A nanobody against ribosomal protein uL22

The starting design was a nanobody that sat against a mostly helical face of bacterial uL22, a protein of the large ribosomal subunit.

Target sequence: MGAQGSGLRASLRRVHLSPQKARLVLNMVRGRQIEDAQQILQHSTKKGARLVLKLLNSAIANARERNVRGSGEIDIDRLWVTGAWADMGRPLKRYMPRAQGRASPIRKRFSHLTLVLSEK

Starting nanobody sequence: EVQLVESGGGLVQPGGSLRLSCVGSGRTDSIRSTGWYRQAPGQEPEFLARILFLDYTLYADSVKGRFTISRDLAKSTVYLQMDYLKPEDTAVYYCNARIGDSFPEAWGQGTQVTVSS

Backbone model:
Amino acid sequence: MGAQGSGLRASLRRVHLSPQKARLVLNMVRGRQIEDAQQILQHSTKKGARLVLKLLNSAIANARERNVRGSGEIDIDRLWVTGAWADMGRPLKRYMPRAQGRASPIRKRFSHLTLVLSEK
Amino acid sequence: EVQLVESGGGLVQPGGSLRLSCVGSGRTDSIRSTGWYRQAPGQEPEFLARILFLDYTLYADSVKGRFTISRDLAKSTVYLQMDYLKPEDTAVYYCNARIGDSFPEAWGQGTQVTVSS
């Protein structure tokens, strides 16, 4: 799931990390300048910090690419993490409904992580 | 261009204290964050502390409670106060700055800290 037409966005789907644990990491960087966010994530021992750092760097790369191909409107130095959230991913179905007429699925939890960067 | 110069290293006995200074020159208004690292021979550099926007600070677990990072913006100087020093703290200490214009880094030349009886 990619963001189109809103801010500078990056998403990572099907992350093998519970939404609760993902949100703990995302909360550390929401509302921070991107350089601060990078430092917080780089030096964190929390599970998932490396994944969120990779996602943040992807969003920054998208901003740089837009500058190269566009008017050069984006000041990287003024970017802040203005959105950071985790959605529960769609559960994997691992059952066949016909086994007993009712399904009793075991659902693996995944997260979709999204970061939005905006100039302030 | 930003240049960094560390000072304040030296020989100290276990349990002692040192205060390191990292003095910036050049375009110091472009500095986004400043941190301290150390490296003992044959080892990878170890992150110690970093001071971010609005004086938000980060510390490695290994030095929390013993080391304190601070800065004096008027002097373009970042300090590392090191208390209760141990022989394991012996290393070359480096100052690092992240700079505007897509965050290139500047490093100082390092200052030796030796903790020995």

Residues are numbered sequentially along each chain, not by an antibody scheme. The nanobody's CDR2 loop lay over the helix carrying target D36, Q39 and I40, with framework residue F47 beside target H43. CDR1 reached target Q33, E35 and D77, while CDR3 met target I34, E35, Q38, I76 and D77. All structures and binding changes described here were computed, and none was checked by experiment. Each step made one mutation in the current lead, the best design up to that point.

The first step was R32→Y in CDR1. The binder's arginine had rested on target E35 and hydrogen-bonded to target Q33 and the backbone of D77. As a result of R32→Y, predicted affinity fell sharply. The variant could not be placed on the target with confidence, so its contacts were unknown. A rigid phenol probably could not replace a flexible, positive hydrogen-bond donor on this acidic patch.

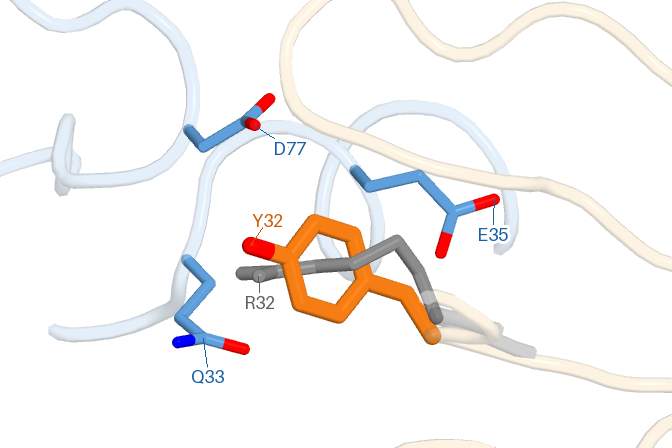
R32→Y laid onto the earlier pose near target Q33, E35 and D77, with the old side chain gray, the new one orange and target residues blue. Each close-up shows one of several predicted models, with close polar atoms joined by dashes; the description keeps to bonds found in a majority of the models.

Next came G100→R in CDR3, where the glycine had only grazed target D77. According to the structural model, the mutation greatly weakened binding. No reliable pose emerged. Although an acid lay nearby, the loop may have lacked room for arginine or needed a backbone shape that glycine adopts more easily.

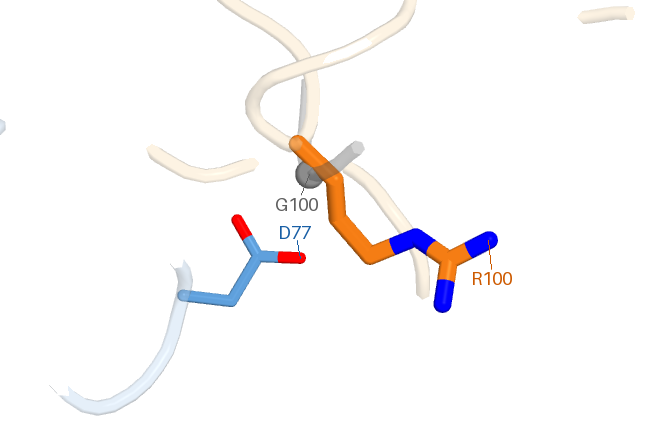
G100→R beside target D77.

R98→G removed a CDR3 side chain that had lain against target E35, formed a salt bridge with it and hydrogen-bonded to target Q38. The predicted change in binding was a decrease. Glycine made no consistent contact with the target, which suggested that this position needed a side chain to cover the helix surface.

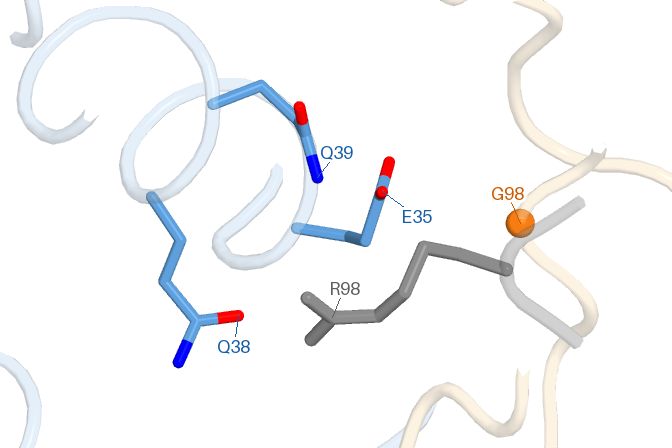
R98→G with target E35, Q38 and Q39.

In CDR2, R50→L replaced an arginine that had both leaned on target Q39 and hydrogen-bonded to it. Computed affinity dropped steeply as a result. The model found no dependable binding arrangement. A leucine side chain cannot donate a hydrogen bond to a glutamine amide, and that loss was a plausible cause.

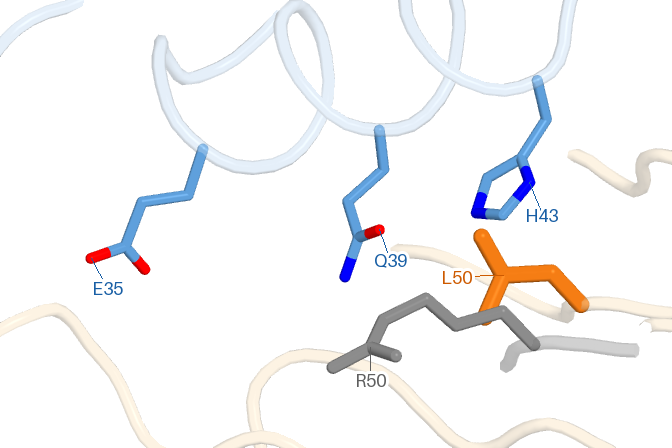
R50→L with target E35, Q39 and H43.

The next step, L58→E, changed a CDR2 leucine that had sat against target Q39 and I40. In the model, this reduced binding by a wide margin. The pose became uncertain. A carboxylate is costly to bury against isoleucine, and it may also have been repelled by the acids along this helix.

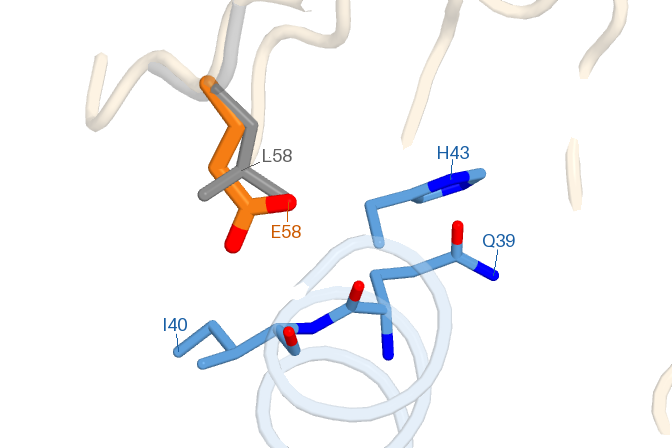
L58→E laid onto the earlier pose, with target Q39, I40 and H43.

Y56→W enlarged a CDR2 ring that had rested on the target's R32 and I40. The predicted effect on binding was a large decrease. With no trustworthy pose to inspect, the cause could only be guessed, but the bulkier indole may not have fitted where a single ring had lain.

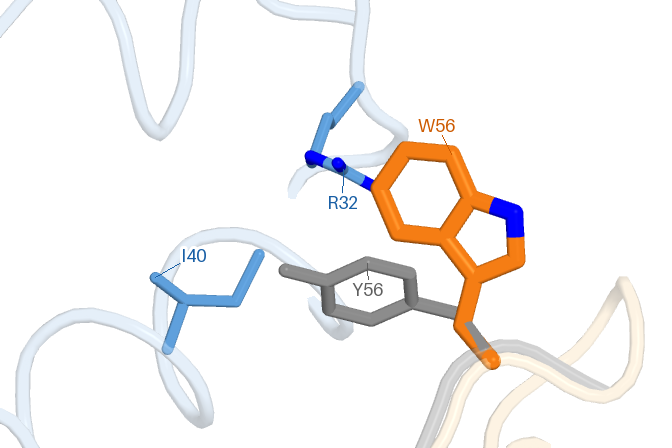
Y56→W laid onto the earlier pose, with target R32 and I40.

F53→I altered a CDR2 residue that had touched target Q33 and hydrogen-bonded through its backbone to target D36. With this mutation, expected affinity fell a long way. No convincing complex was obtained. Isoleucine lacks the flat ring and branches close to the main chain, so it could have disturbed both the packing and the backbone bond.

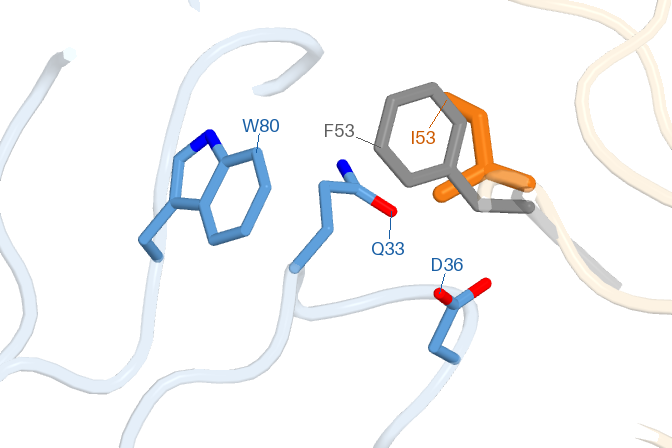
F53→I with target Q33, D36 and W80.

Back in CDR3, F103→L exchanged a ring that had nestled against target I34, E35 and I76 for a smaller aliphatic group. According to the structural model, binding weakened. The pose shifted, and leucine met target Q33 instead. Binder R32 lost its hydrogen bonds to target Q33 and the D77 backbone, and binder R98 lost its bond to target Q38. The ring had apparently helped hold the starting design in register.

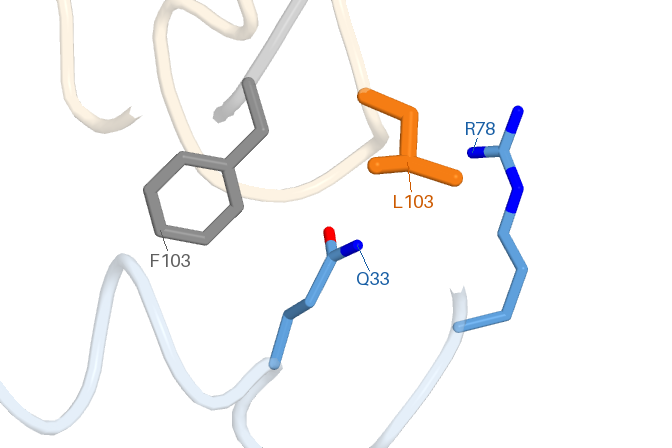
F103→L with target Q33 and R78, the old binder laid onto the new pose.

Y56→F took the hydroxyl off the tyrosine lying against target R32 and I40. The prediction was essentially no change in binding, and the mutation was not kept. Phenylalanine retained both packing partners, so the hydroxyl seemed dispensable. Elsewhere, binder R32 lost its hydrogen bonds to target Q33 and the D77 backbone, while binder D101 no longer held its charge close to target D77. Those changes may have offset each other.

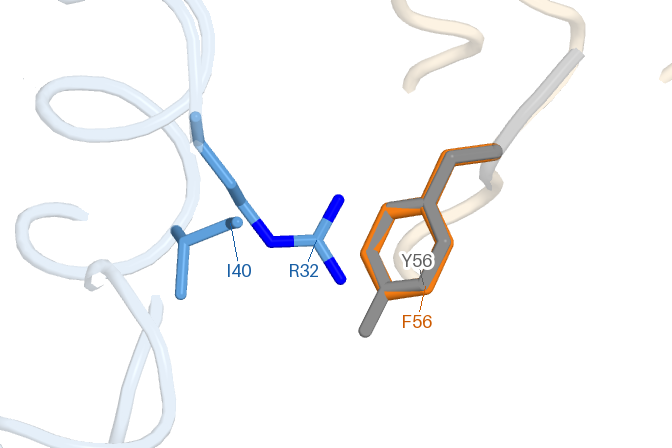
Y56→F with target R32 and I40.

Y56→P put proline in place of the same tyrosine, the partner of target R32 and I40. As a result, predicted affinity decreased greatly, and the starting design remained the current lead. The variant had no well-defined pose. Proline removes the aromatic face and constrains the backbone. Together, the variants at this position pointed to a preference for a single six-membered aromatic ring.

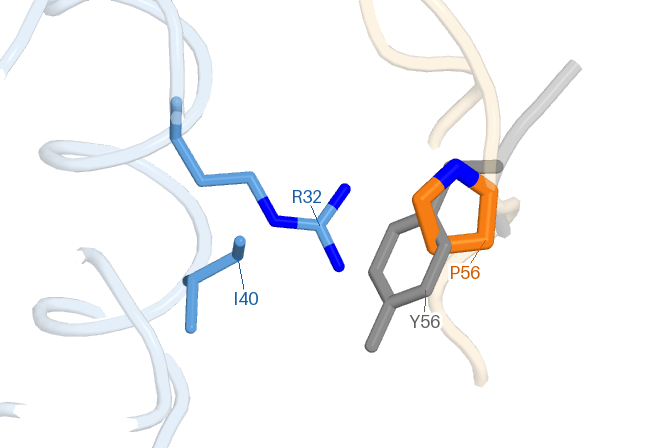
Y56→P with target R32 and I40.

D101→M changed a CDR3 aspartate whose backbone had hydrogen-bonded to target D77 and whose negative charge had sat near that same acid. The structural model indicated stronger binding, and the variant became the current lead. Methionine kept the backbone bond and packed among target I34, E35, Q38, I60 and I76. Binder S102 gained a hydrogen bond to target D77, and binder R32 gained packing on target Q33 and a salt bridge to D36. Hydrogen bonds from binder R32, S33 and R98 to the target's D77 backbone, E35 and Q38, respectively, were lost. Covering the isoleucine patch and relieving charge repulsion probably outweighed those losses.

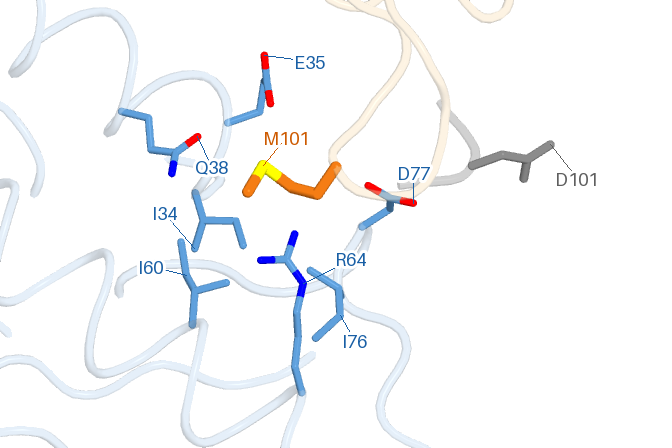
D101→M with target I34, E35, Q38, I60, I76 and D77, the old binder laid onto the new pose.

With M101 in place, R98→L replaced an arginine that still lay against target E35 and formed a salt bridge with it. Predicted affinity rose as a result, and L98 joined M101 in the current lead. Leucine rested on target E35 and Q39. The backbones of binder G100 and F53 picked up hydrogen bonds to target E35 and D36, respectively. Binder R32 left target E35 and its salt bridge with D36 to bond to the D77 backbone again, and binder L52 lost touch with target Q39. Exposed salt bridges often contribute little, and a compact side chain covering the methylene groups of glutamate and glutamine may have let the loops seat better.

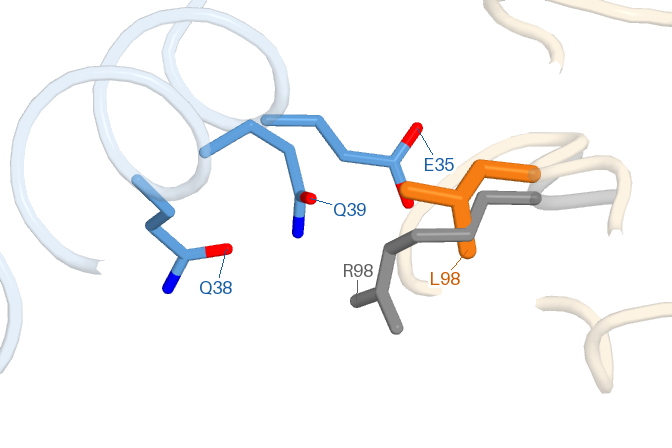
R98→L with target E35, Q38 and Q39.

M101→L introduced a branched side chain where methionine had contacted target I34, E35, Q38, I60 and I76. The computed change in binding was negligible, so methionine stayed. Leucine reached the same residues and kept the backbone bond to target D77. The patch seemed to accept either nonpolar shape at this size.

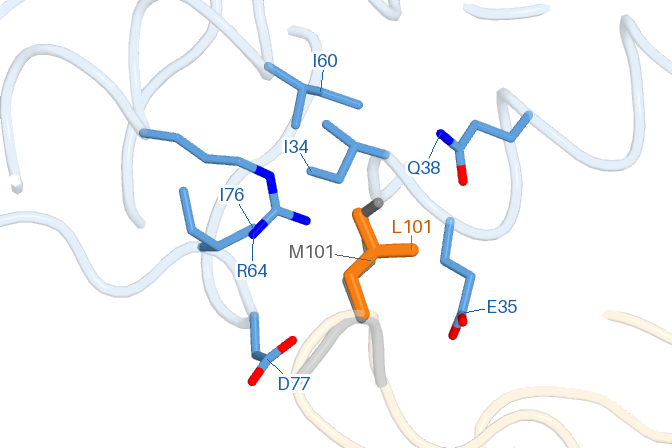
M101→L with target I34, E35, Q38, I60, I76 and D77.

I99→R placed a positive charge at a CDR3 position that had only brushed target E35. As a result of I99→R, modelled affinity increased, and the mutation was carried into the current lead. Arginine also made only glancing contact with target E35, and binder M101 stopped packing on that residue, so the contacts did not explain the gain. Longer-range attraction to the acidic surface was one possibility, and removal of an exposed nonpolar group was another.

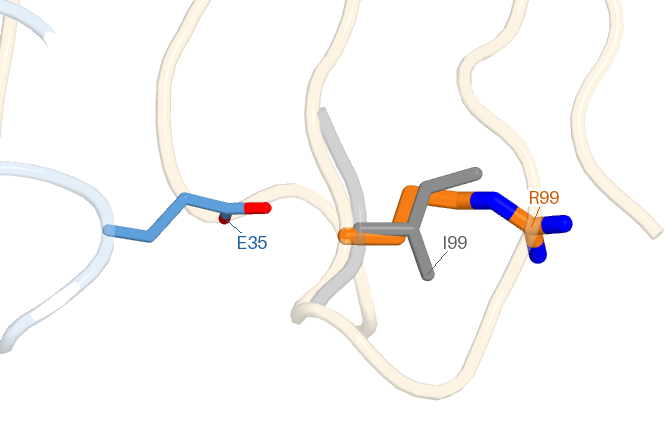
I99→R beside target E35.

S102→K changed a CDR3 serine that had hydrogen-bonded to target D77 through both its backbone and its hydroxyl. According to the model, binding stayed about the same, and serine was retained. Lysine kept the backbone bond, lay along target D77 and formed a salt bridge with target D75. The new contacts appeared only to compensate for the lost hydroxyl bond.

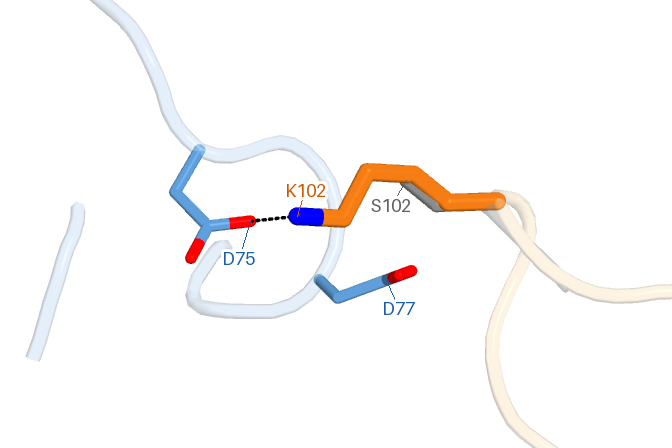
S102→K with target D75 and D77.

In CDR1, S33→G removed a small side chain that by then made only faint contact with target D36. The predicted change was a large loss of binding, and the mutation was dropped. Glycine had no stable target partner. Binder L52 moved from target I40 to Q39, binder F53 lost its backbone bond to target D36, and binder R32 stopped packing on target D77, although binder M101 regained target E35. The serine may have supported the neighboring loops in a way that the more flexible glycine could not.

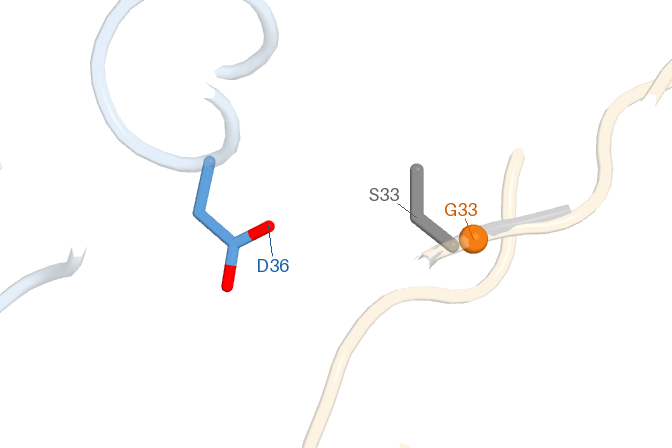
S33→G beside target D36.

R50→Y put an aromatic ring where arginine had packed against and hydrogen-bonded to target Q39. Expected affinity fell sharply as a result, leaving the current lead unchanged. Tyrosine preserved the packing but not the bond, and a new hydrogen bond from binder S33 to target D36 did not make up the difference. As with leucine at this position, bulk seemed a poor substitute for arginine's hydrogen bonding or positive charge.

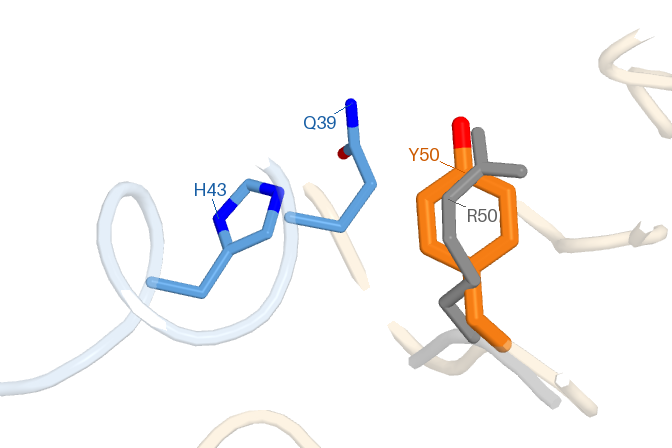
R50→Y with target Q39 and H43.

L98→R restored the original residue where leucine had been resting on target E35 and Q39. According to the structural model, the reversal decreased binding, so leucine stayed. Arginine touched both residues and remade the salt bridge to target E35. Binder R32 swung from target D77 toward Q33, E35 and a salt bridge with D36, while binder F53 lost its backbone bond to target D36. The seating allowed by leucine again seemed to be worth more than the extra ion pairs.

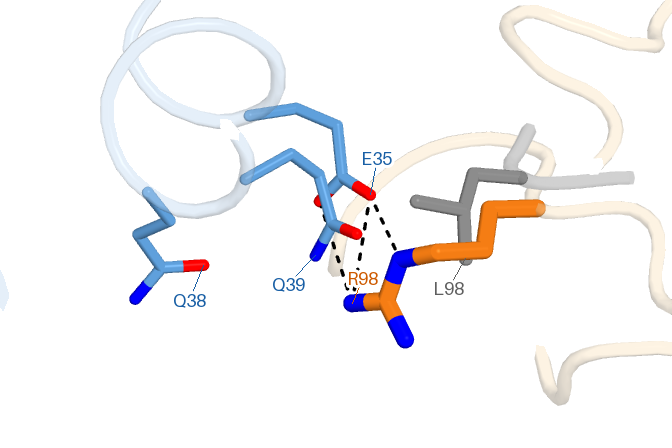
L98→R with target E35, Q38 and Q39.

The best design overall carried R98→L/I99→R/D101→M, all in CDR3. It was predicted to bind far better than the starting design, and its interface was modelled with confidence.

Final nanobody sequence: EVQLVESGGGLVQPGGSLRLSCVGSGRTDSIRSTGWYRQAPGQEPEFLARILFLDYTLYADSVKGRFTISRDLAKSTVYLQMDYLKPEDTAVYYCNALRGMSFPEAWGQGTQVTVSS

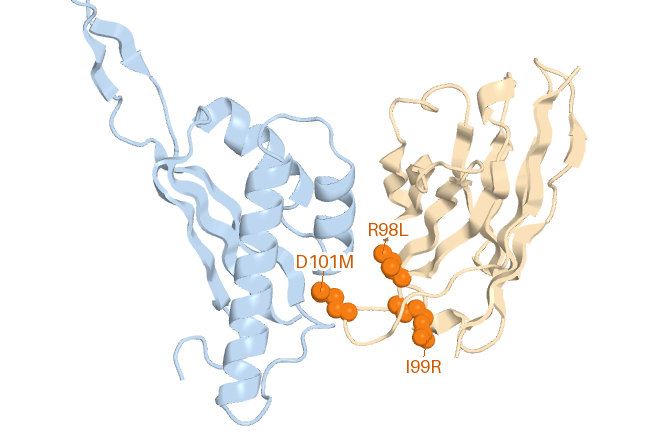
The whole final complex, with the target pale blue, the binder pale orange and the side chains changed by R98→L/I99→R/D101→M as orange spheres.

On this face of uL22, the predictions favored a medium-sized nonpolar side chain, methionine or leucine, at binder position 101 to cover target I34, I60 and I76. At position 98 they preferred leucine to arginine over target E35 and Q39, and at 99 they preferred arginine to isoleucine despite little direct contact. Glycine suited position 100, whose backbone bonded to target E35, and either serine or lysine served at 102 beside target D77.

The predictions also favored keeping the rest of the binding surface: arginine at binder position 32 for the target D77 backbone, arginine at 50 for target Q39, phenylalanine at 53 by target D36 and W80, tyrosine or phenylalanine at 56 against target R32 and I40, and leucine at 58 over target Q39 and I40. Binder F47 and L52 also lay in the interface but were never varied. Binder S33 and F103 were not prominent final contacts, yet replacing either had lowered predicted binding. The things to avoid were acids at binder positions 58 and 101, glycine at 33 or 98, tryptophan or proline at 56, and salt bridges gained at the expense of backbone hydrogen bonds.